Fitting an antibody to an NfeD-like domain

How can one binder satisfy a surface where greasy side chains lie among charged ones? Nonpolar groups gain from being covered, while charges give up water at a cost unless they find a partner. The target posing this problem is an NfeD-like C-terminal domain-containing protein from Cyanobacteriota, and the binder is an antibody Fv with a heavy chain (HC) and a light chain (LC). Nothing here was measured: all structures and binding effects are model predictions.

Target sequence: MTNTLATPKRITLFDHPGIAEVVRVISSTERGRVKFKASFWPARFYHPSQSDDCVLPTEQVTVVGIDGITLLVMPIHASAQIA

Starting design: VH: QVQLVQSGAEVKKPGSSVKVSCKASGGTYGNYILGWVRQAPGQGLEWVGSVIFVFGKTNYARKFQGRVTITADKSSNIAYMELTSLRFEDTAVYYCARLAEYDSDDDDYYDRLFIFVWGQGTTVTVSS VL: QSALTQPPSASGSPGQSVTISCTGTYNDIGDSDYLSWYQQHAGKVPKLMIFEVSKRASGVPDRFSGSKSGNTASLTVSGLQAEDEADYYCSSYVDSDQIFVFGGGTKLTVL

Co-folded model of the target and the binder:
Amino acid sequence: MTNTLATPKRITLFDHPGIAEVVRVISSTERGRVKFKASFWPARFYHPSQSDDCVLPTEQVTVVGIDGITLLVMPIHASAQIA
Amino acid sequence: QVQLVQSGAEVKKPGSSVKVSCKASGGTYGNYILGWVRQAPGQGLEWVGSVIFVFGKTNYARKFQGRVTITADKSSNIAYMELTSLRFEDTAVYYCARLAEYDSDDDDYYDRLFIFVWGQGTTVTVSS
Amino acid sequence: QSALTQPPSASGSPGQSVTISCTGTYNDIGDSDYLSWYQQHAGKVPKLMIFEVSKRASGVPDRFSGSKSGNTASLTVSGLQAEDEADYYCSSYVDSDQIFVFGGGTKLTVL
């Protein structure tokens, strides 16, 4: 059961989310890796409790923000609920 | 091959500021992270901070928070590190560093969280 | 930084193996896949040897290997040679602070 949380101060959300390709599996418990803007980035789900499944290599995700150097991602269909 | 060329040695008084430049040449200027590492005489390596070029986002080591400013001029491909309120213990060689990016000629994916290219270093001496 | 602990020195004779440890917290090492090792000869800029815990950088001999167990990372240099005499630094991305940290360095002497 997910608690309501304010956006942590160290997180930056992007005004214009982008699309990235998964190159190492992303799960609710482990960071993965995506190709985004011609570079590779560590990536984790923005809302881990919303995503019970993993996203596999070659699949796509929505890039919604960044936390340090780690991209915050959502499954393509789940990104519509971030607002 | 990407090269990082830094500005020349600086001698500064305590309480003043120094601004070191780092120009990248010979390669793509894609989405890379430029970091700064220093090394005091006879001491180890110490992370100062970084800028993520594509997002303009900086991260500073806690020790330097409030005294360091890292900037990048994408049009000239020059990064800067400015350190203010200089102290004697700020005497060090300051290296700029580029974290690695994807190498399309290699099937291995690699992490941009390691230093692939180092500048030649800029000696900053703080002396009264 | 005091976050990563390395022995200040290590030594071995030519042909022997030496292992340099790098110990931190769970947040610094245990939870991080972004651990690297750098070699620095006197008066030179550092050189990347190992990245992502165990991957060798291009041109690094396979006698250099890296590993991690719990909160301790290790660099092993087998078949020790005179040119291996240098300072060695581990480095990790510390997610809680969103920065990189270095170990204090280990001076490796080839006897």
């Amino acid at each position: 059961m997910t608690n309501t949380l304010a956006t942590p101060k160290r997180i930056t959300l992007f005004d214009h989310p982008g699309i990235a390709e998964v190159v190492r599996v992303i799960s609710s418990t482990e960071r993965g890796r995506v190709k985004f803007k011609a570079s590779f980035w560590p990536a984790r789900f923005y809302h881990p409790s919303q995503s019970d499944d993993c996203v596999l290599p070659t699949e796509q995700v929505t890039v919604v923000g960044i936390d340090g150097i780690t991209l915050l991602v959502m499954p393509i269909h789940a990104s519509a609920q971030i607002a | 091959q990407v090269q990082l060329v830094q500005s020349g040695a600086e001698v500064k008084k305590p309480g003043s500021s120094v601004k070191v430049s780092c120009k990248a040449s010979g390669g793509t200027y894609g989405n890379y992270i430029l970091g700064w590492v220093r090394q005091a005489p006879g001491q180890g390596l110490e992370w100062v901070g970084s800028v993520i070029f594509v997002f303009g986002k900086t991260n500073y080591a806690r020790k330097f928070q409030g005294r360091v400013t890292i900037t990048a001029d994408k049009s000239s491909n020059i990064a800067y590190m400015e350190l203010t309120s200089l102290r004697f213990e700020d005497t060090a060689v300051y290296y700029c560093a580029r974290l690695a990016e994807y190498d399309s000629d290699d099937d291995d994916y690699y992490d941009r969280l390691f230093i692939f290219v180092w500048g030649q270093g800029t000696t900053v001496t703080v002396s009264s | 930084q005091s976050a990563l602990t390395q022995p200040p020195s290590a030594s071995g004779s030519p042909g022997q193996s030496v292992t340099i440890s790098c110990t931190g917290t769970y947040n610094d090492i245990g939870d991080s896949d972004y651990l690297s090792w750098y070699q620095q000869h006197a008066g030179k800029v550092p050189k990347l040897m190992i990245f992502e815990v165990s991957k060798r950088a291009s041109g690094v001999p396979d006698r250099f290997s890296g590993s991690k167990s719990g909160n301790t990372a290790s660099l092993t240099v087998s078949g020790l040679q005179a040119e291996d005499e240098a300072d060695y630094y581990c480095s990790s991305y510390v997610d809680s602070d969103q920065i990189f940290v270095f170990g204090g360095g280990t001076k490796l002497t080839v006897l």

Numbering is sequential along each chain. Initially, HC CDR-H2 covers a largely hydrophobic patch around target W41, while LC CDR-L3 reaches target R10 and I69. Each mutant is built from, and compared with, the best design so far.

What does HC V54L/R112M do to the starting design?

Result: It is predicted to be tolerated, with no gain, and is not kept. In CDR-H2, L54 retains valine's contact with target K37 but loses W41. In CDR-H3, the uncharged M112 rests against target F40, as arginine did, and adds W41. HC F55 loses target K37, and LC D95 loses its salt bridge to target R10. Gains and losses may cancel.

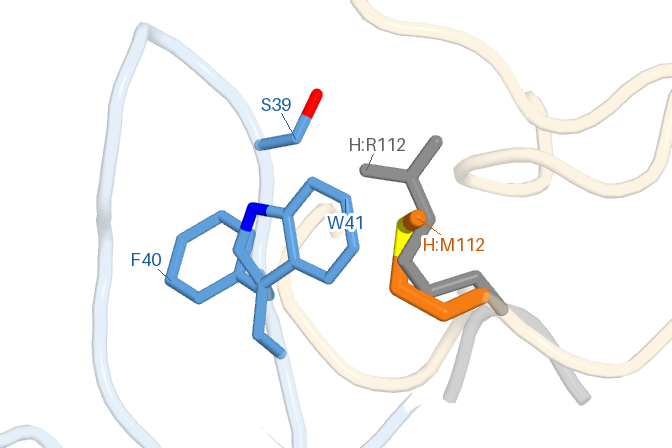
HC R112M beside target S39, F40 and W41, with the old side chain gray, the new one orange and target residues blue. Throughout, dashed lines are the polar contacts of just the one model drawn; a bond that most other predictions lack is treated as absent in the text.

How does HC F55Y/Y102V/Y110K with LC E52I fare?

Result: It scores below the starting design and is dropped. HC F55 had nestled among target F14, F36, K37, W41, I66 and L71. Both CDR-H3 tyrosines only grazed the target, and LC E52 had no consistent contact. The mutant cannot be placed reliably. A hydroxyl may suit the greasy surroundings of HC 55 poorly, but no substitution is isolated.

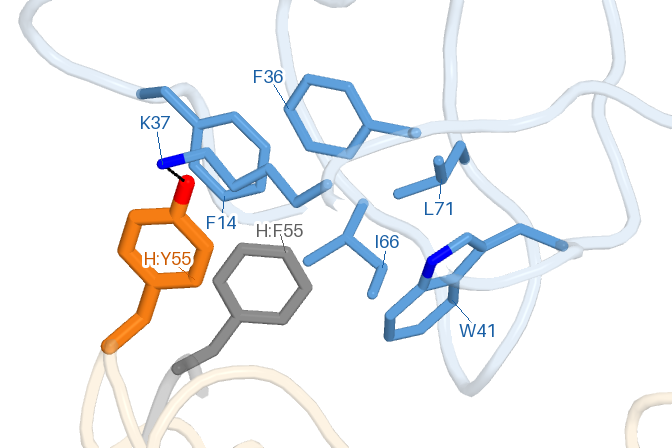
HC F55Y with target F14, F36, K37, W41, I66 and L71.

What follows from HC R112V with LC Y34F?

Result: The pair comes out level in the prediction and is left behind. HC 112 trades target F40 for W41. In CDR-L1, where tyrosine skimmed target P42, phenylalanine lies against P42 and R33. With methionine and valine both accommodated, the charge at HC 112 looks dispensable.

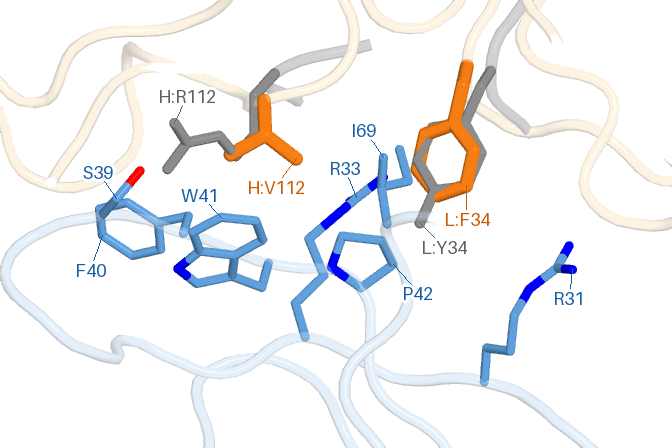
HC R112V and LC Y34F near target R33, F40, W41 and P42.

Does LC D33Q/Q98M change the picture?

Result: Predicted binding is about the same, so the starting design stays. LC 33 has no lasting target contact in either form. In CDR-L3, M98 still lies against target R10 and G68 but lacks glutamine's hydrogen bond to D67, which suggests that this bond contributes little.

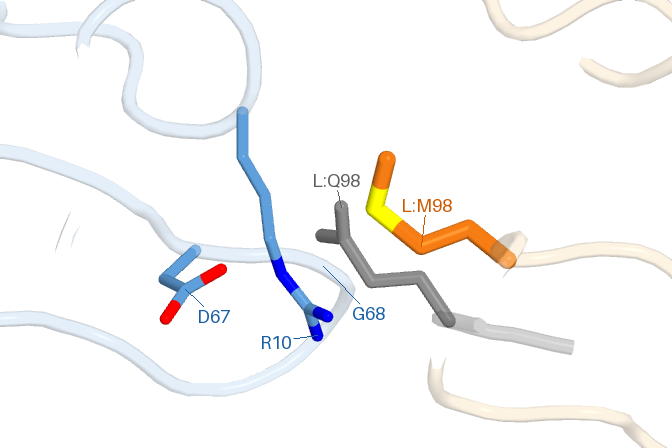
LC Q98M with target R10, D67 and G68.

What about HC D103Y alone?

Result: It is neutral by the score and is not adopted. The binder shifts on the target, yet neither aspartate nor tyrosine at this CDR-H3 position makes steady contact. An aromatic ring presumably offers little without a surface to cover.

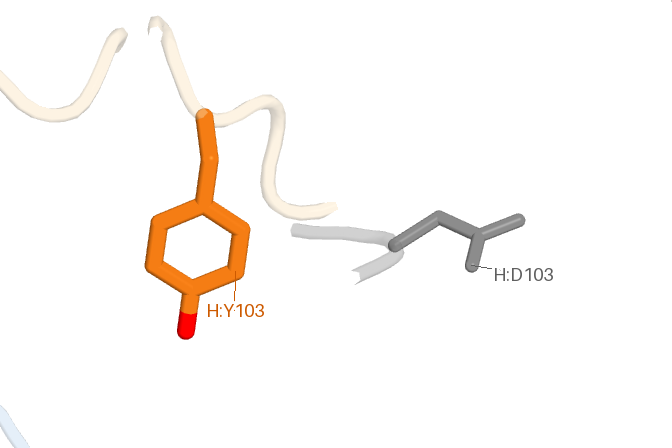
HC D103Y, with the old binder overlaid on the new pose and no target residue close enough to draw.

How does HC I52Y with LC Y34M compare?

Result: This mutant is predicted to bind worse and is discarded. HC I52, in CDR-H2, had pressed against target W41, while LC Y34 merely brushed P42. No dependable pose emerges. Tyrosine may be too bulky for the isoleucine's space, although the LC substitution could also be responsible.

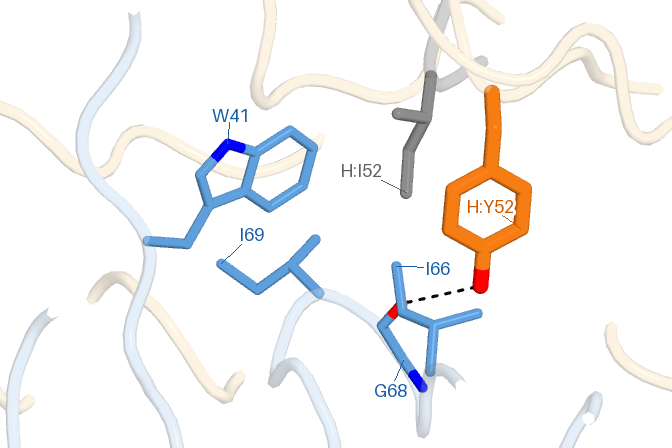
HC I52Y among target W41, I66, G68 and I69.

What is the effect of HC N31F/Y110D with LC Y34L/Y93S?

Result: The combination is predicted to be damaging and is set aside. HC N31, in CDR-H1, had lightly touched target A38, S39 and W41, and HC Y110 and LC Y34 were similarly peripheral. LC Y93 covered target I69, which serine would do poorly. That is one possible cause, but the new pose is too uncertain to tell.

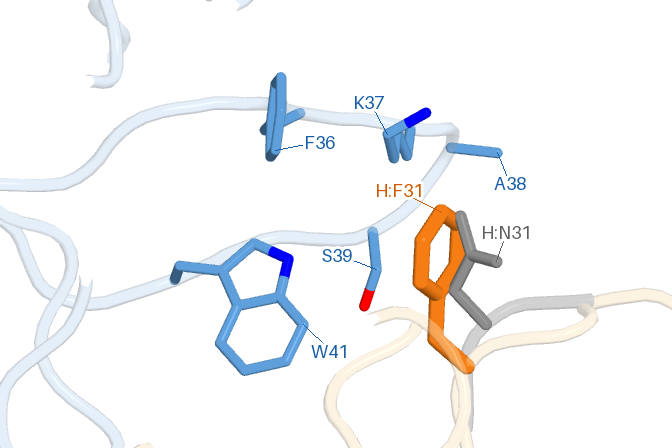
HC N31F beside target A38, S39 and W41.

And HC N31T/I33T with LC Y34W/Y93A?

Result: It comes out behind in the prediction and is not retained. Again the placement is unreliable. HC I33 had grazed target I69 and LC Y93 had covered it, so both substitutions remove nonpolar surface there. Both mutants lacking the LC Y93 ring fare worse, but both also alter HC 31 and LC 34, leaving the cause open.

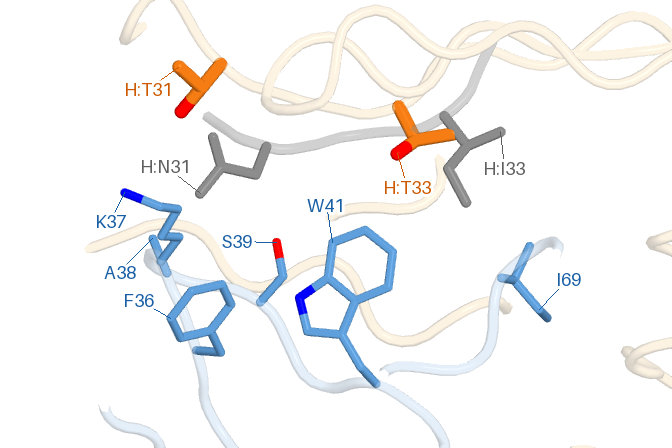
HC N31T/I33T with target A38, S39, W41 and I69.

Where does HC V54F/L113R land?

Result: It is inferior by the score, and the starting design stands. HC V54 had contacted target K37 and W41, and HC L113, in CDR-H3, target I69. The mutant has no trustworthy pose. Leucine was accommodated at HC 54, but a ring might crowd it, and arginine would bring a charge against the nonpolar target I69. Either could explain the loss.

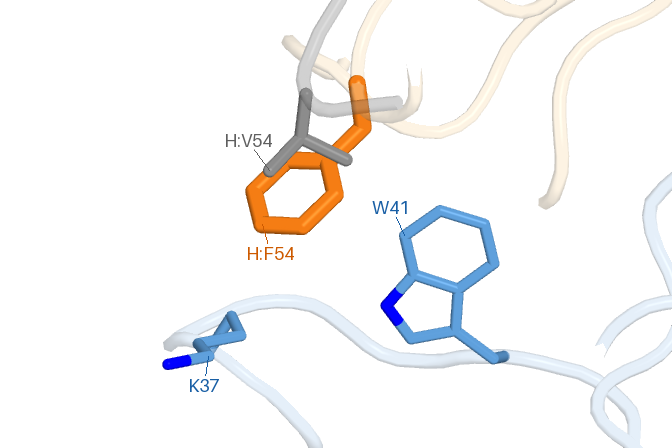
HC V54F next to target K37 and W41.

What happens with HC N31P/T58I/E101I/D103Y?

Result: The set is predicted to be advantageous and becomes the best design so far. In a shifted pose, HC P31 sits against target A38 and S39, which asparagine only skimmed. HC I101 reaches target I69, where glutamate had no steady contact, and HC Y103 brushes R33 and F40. HC I58 stays off the target, like the threonine before it.

Elsewhere, LC D31 gains a salt bridge and a hydrogen bond to target R31, LC Y93 bonds to the target I69 backbone, and HC V54 loses W41. Added nonpolar contact plausibly helps. HC D103Y was neutral alone, so the gain appears to need at least one of its companions.

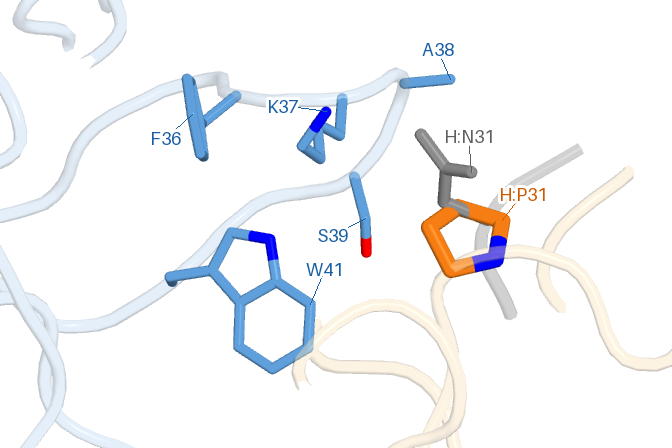
HC N31P with target K37, A38, S39 and W41.

What does HC Y32L do to this design?

Result: It scores far above its parent and is carried forward. The CDR-H1 tyrosine had only grazed target S39, and leucine makes no steady contact, so the benefit seems indirect. The pose shifts, and HC Y29 now lies against target R33, hydrogen-bonds to it, and pairs backbone to backbone with F40. Contacts lapse between HC P31 and target A38, HC I52 and target I69, and HC F55 and target K37. The smaller side chain may let the loop settle against the edge of a target strand.

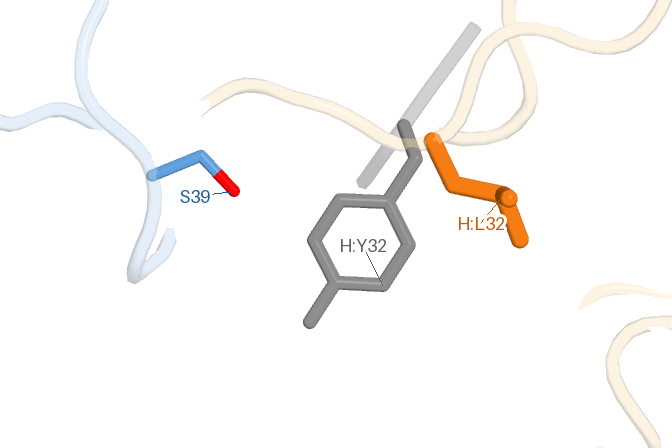
HC Y32L near target S39.

How does HC P31Y/R112Q perform?

Result: It falls far behind in the prediction and is rejected. Proline touched target S39 and W41, whereas tyrosine keeps only S39. HC 112 exchanges a glancing contact with target I69 for one with R33. As the binder moves, HC K57 gains hydrogen bonds to target R10 and T12, but HC Y29 loses its hold on R33 and F40. Since HC 112 accepted earlier changes, losing the loop-stiffening proline is the likelier cause, though it is not isolated.

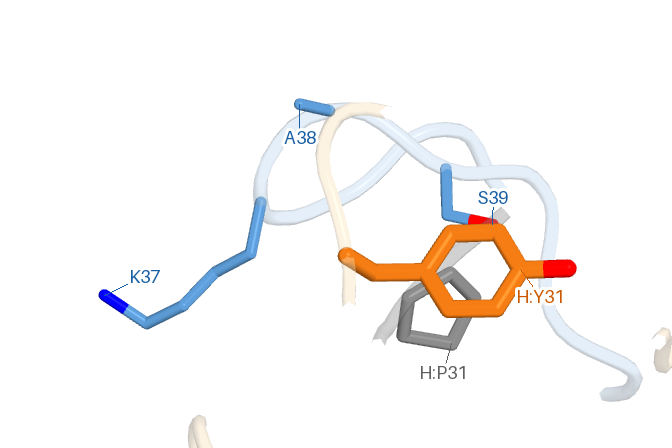
HC P31Y by target K37, A38 and S39, with the old binder overlaid on the new pose.

What comes of LC G30R?

Result: The substitution is predicted to be tolerated, without benefit, and is not kept. Neither glycine nor arginine at this CDR-L1 position contacts the target consistently, so the added charge probably stays in solvent.

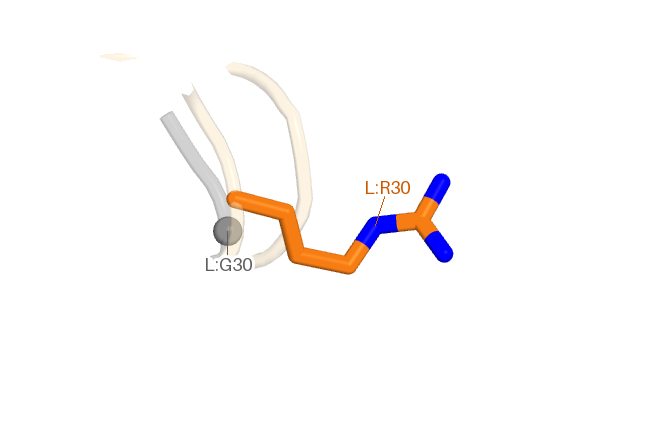
LC G30R, with no target residue near enough to draw.

How does HC F53I with LC D31Y turn out?

Result: It is predicted to bind better and takes over as the best design so far. Neither position has steady target contact before or after, LC D31 having already lost its link to target R31. Local contacts therefore do not explain the gain, and neither substitution can take sole credit. In the shifted pose, HC Y102 leaves target R33, W41 and P42, while HC Y103 lies against R33 and hydrogen-bonds to the F40 backbone. HC F55 regains target K37.

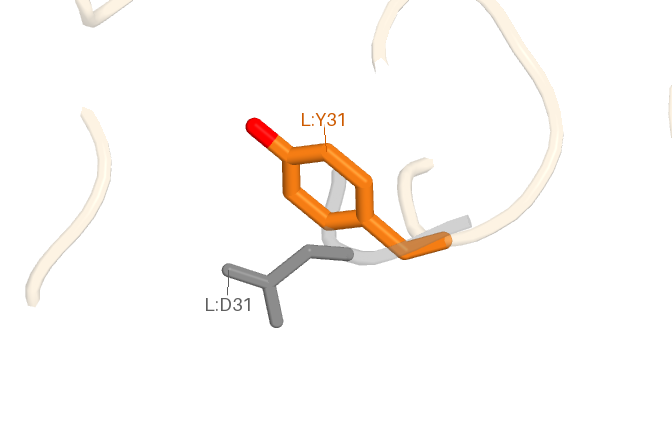
LC D31Y, with no target residue within drawing range.

What is the consequence of HC P31V/D111T?

Result: The mutant is far inferior by the score and is dropped. HC D111, in CDR-H3, had formed salt bridges with target R10 and R31, hydrogen-bonded to T70 and the I69 backbone, and rested against I69. Uncharged threonine keeps none of this. HC V31 retains target W41 but loses S39. The pose moves, and LC Q98 gains contacts with target R10, D67 and G68, while HC Y29 detaches from R33 and F40, as it did when proline was last replaced. Both substitutions may contribute.

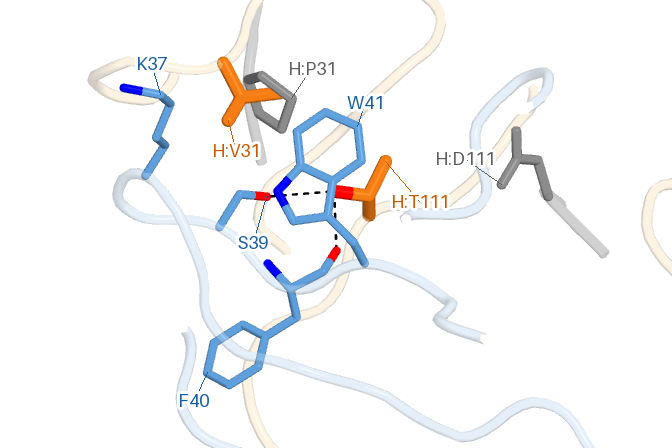
HC P31V/D111T with target K37, S39, F40 and W41, the old binder overlaid on the new pose.

What does HC F55Q do by itself?

Result: It scores far below the best design so far and is discarded. Phenylalanine had sat among target F14, F36, K37, W41, I66 and L71, and with glutamine no reliable pose is found. A polar amide is probably a poor substitute for a nonpolar ring here, which would also fit the earlier mutant containing HC F55Y.

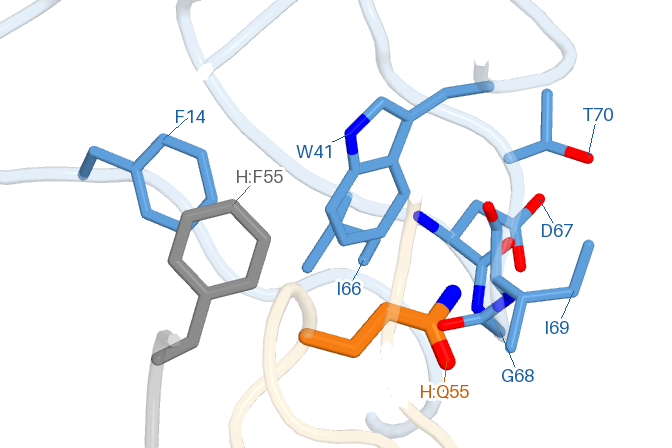
HC F55Q near target F14, W41 and I66, with the mutant overlaid on the earlier design's pose.

The best design overall carries HC N31P/Y32L/F53I/T58I/E101I/D103Y and LC D31Y. It is predicted to bind far better than the starting design, with a confidently modelled interface.

Final design: VH: QVQLVQSGAEVKKPGSSVKVSCKASGGTYGPLILGWVRQAPGQGLEWVGSVIIVFGKINYARKFQGRVTITADKSSNIAYMELTSLRFEDTAVYYCARLAIYYSDDDDYYDRLFIFVWGQGTTVTVSS VL: QSALTQPPSASGSPGQSVTISCTGTYNDIGYSDYLSWYQQHAGKVPKLMIFEVSKRASGVPDRFSGSKSGNTASLTVSGLQAEDEADYYCSSYVDSDQIFVFGGGTKLTVL

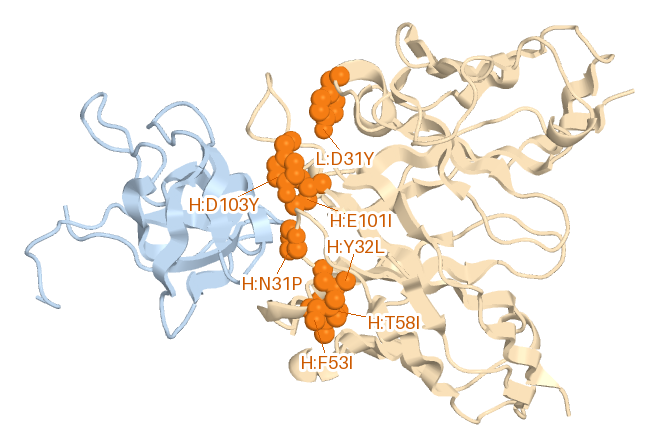
The final complex, with the target pale blue, the binder pale orange and side chains that differ from the start as orange spheres.

What, then, does this target want? The predictions favor a nonpolar aromatic ring at HC 55, against the patch formed by target F14, F36, W41, I66 and L71. Compact aliphatic side chains at HC 52 and 54 cover target W41, and isoleucines at HC 33 and 101 cover I69. Tyrosines at HC 29 and 103 engage target R33 and the F40 backbone, apparently helped by proline at HC 31 and leucine at HC 32. Aspartates answer the target's arginines: HC D111 pairs with R10 and R31, HC D105 with R24, and LC D95 with R10.

The predictions argue most directly against a polar replacement for HC F55 and against tyrosine at HC 32. Evidence from combined substitutions also cautions against replacing HC P31 or D111, putting large rings at HC 52 or 54, and introducing charge or removing nonpolar cover beside target I69.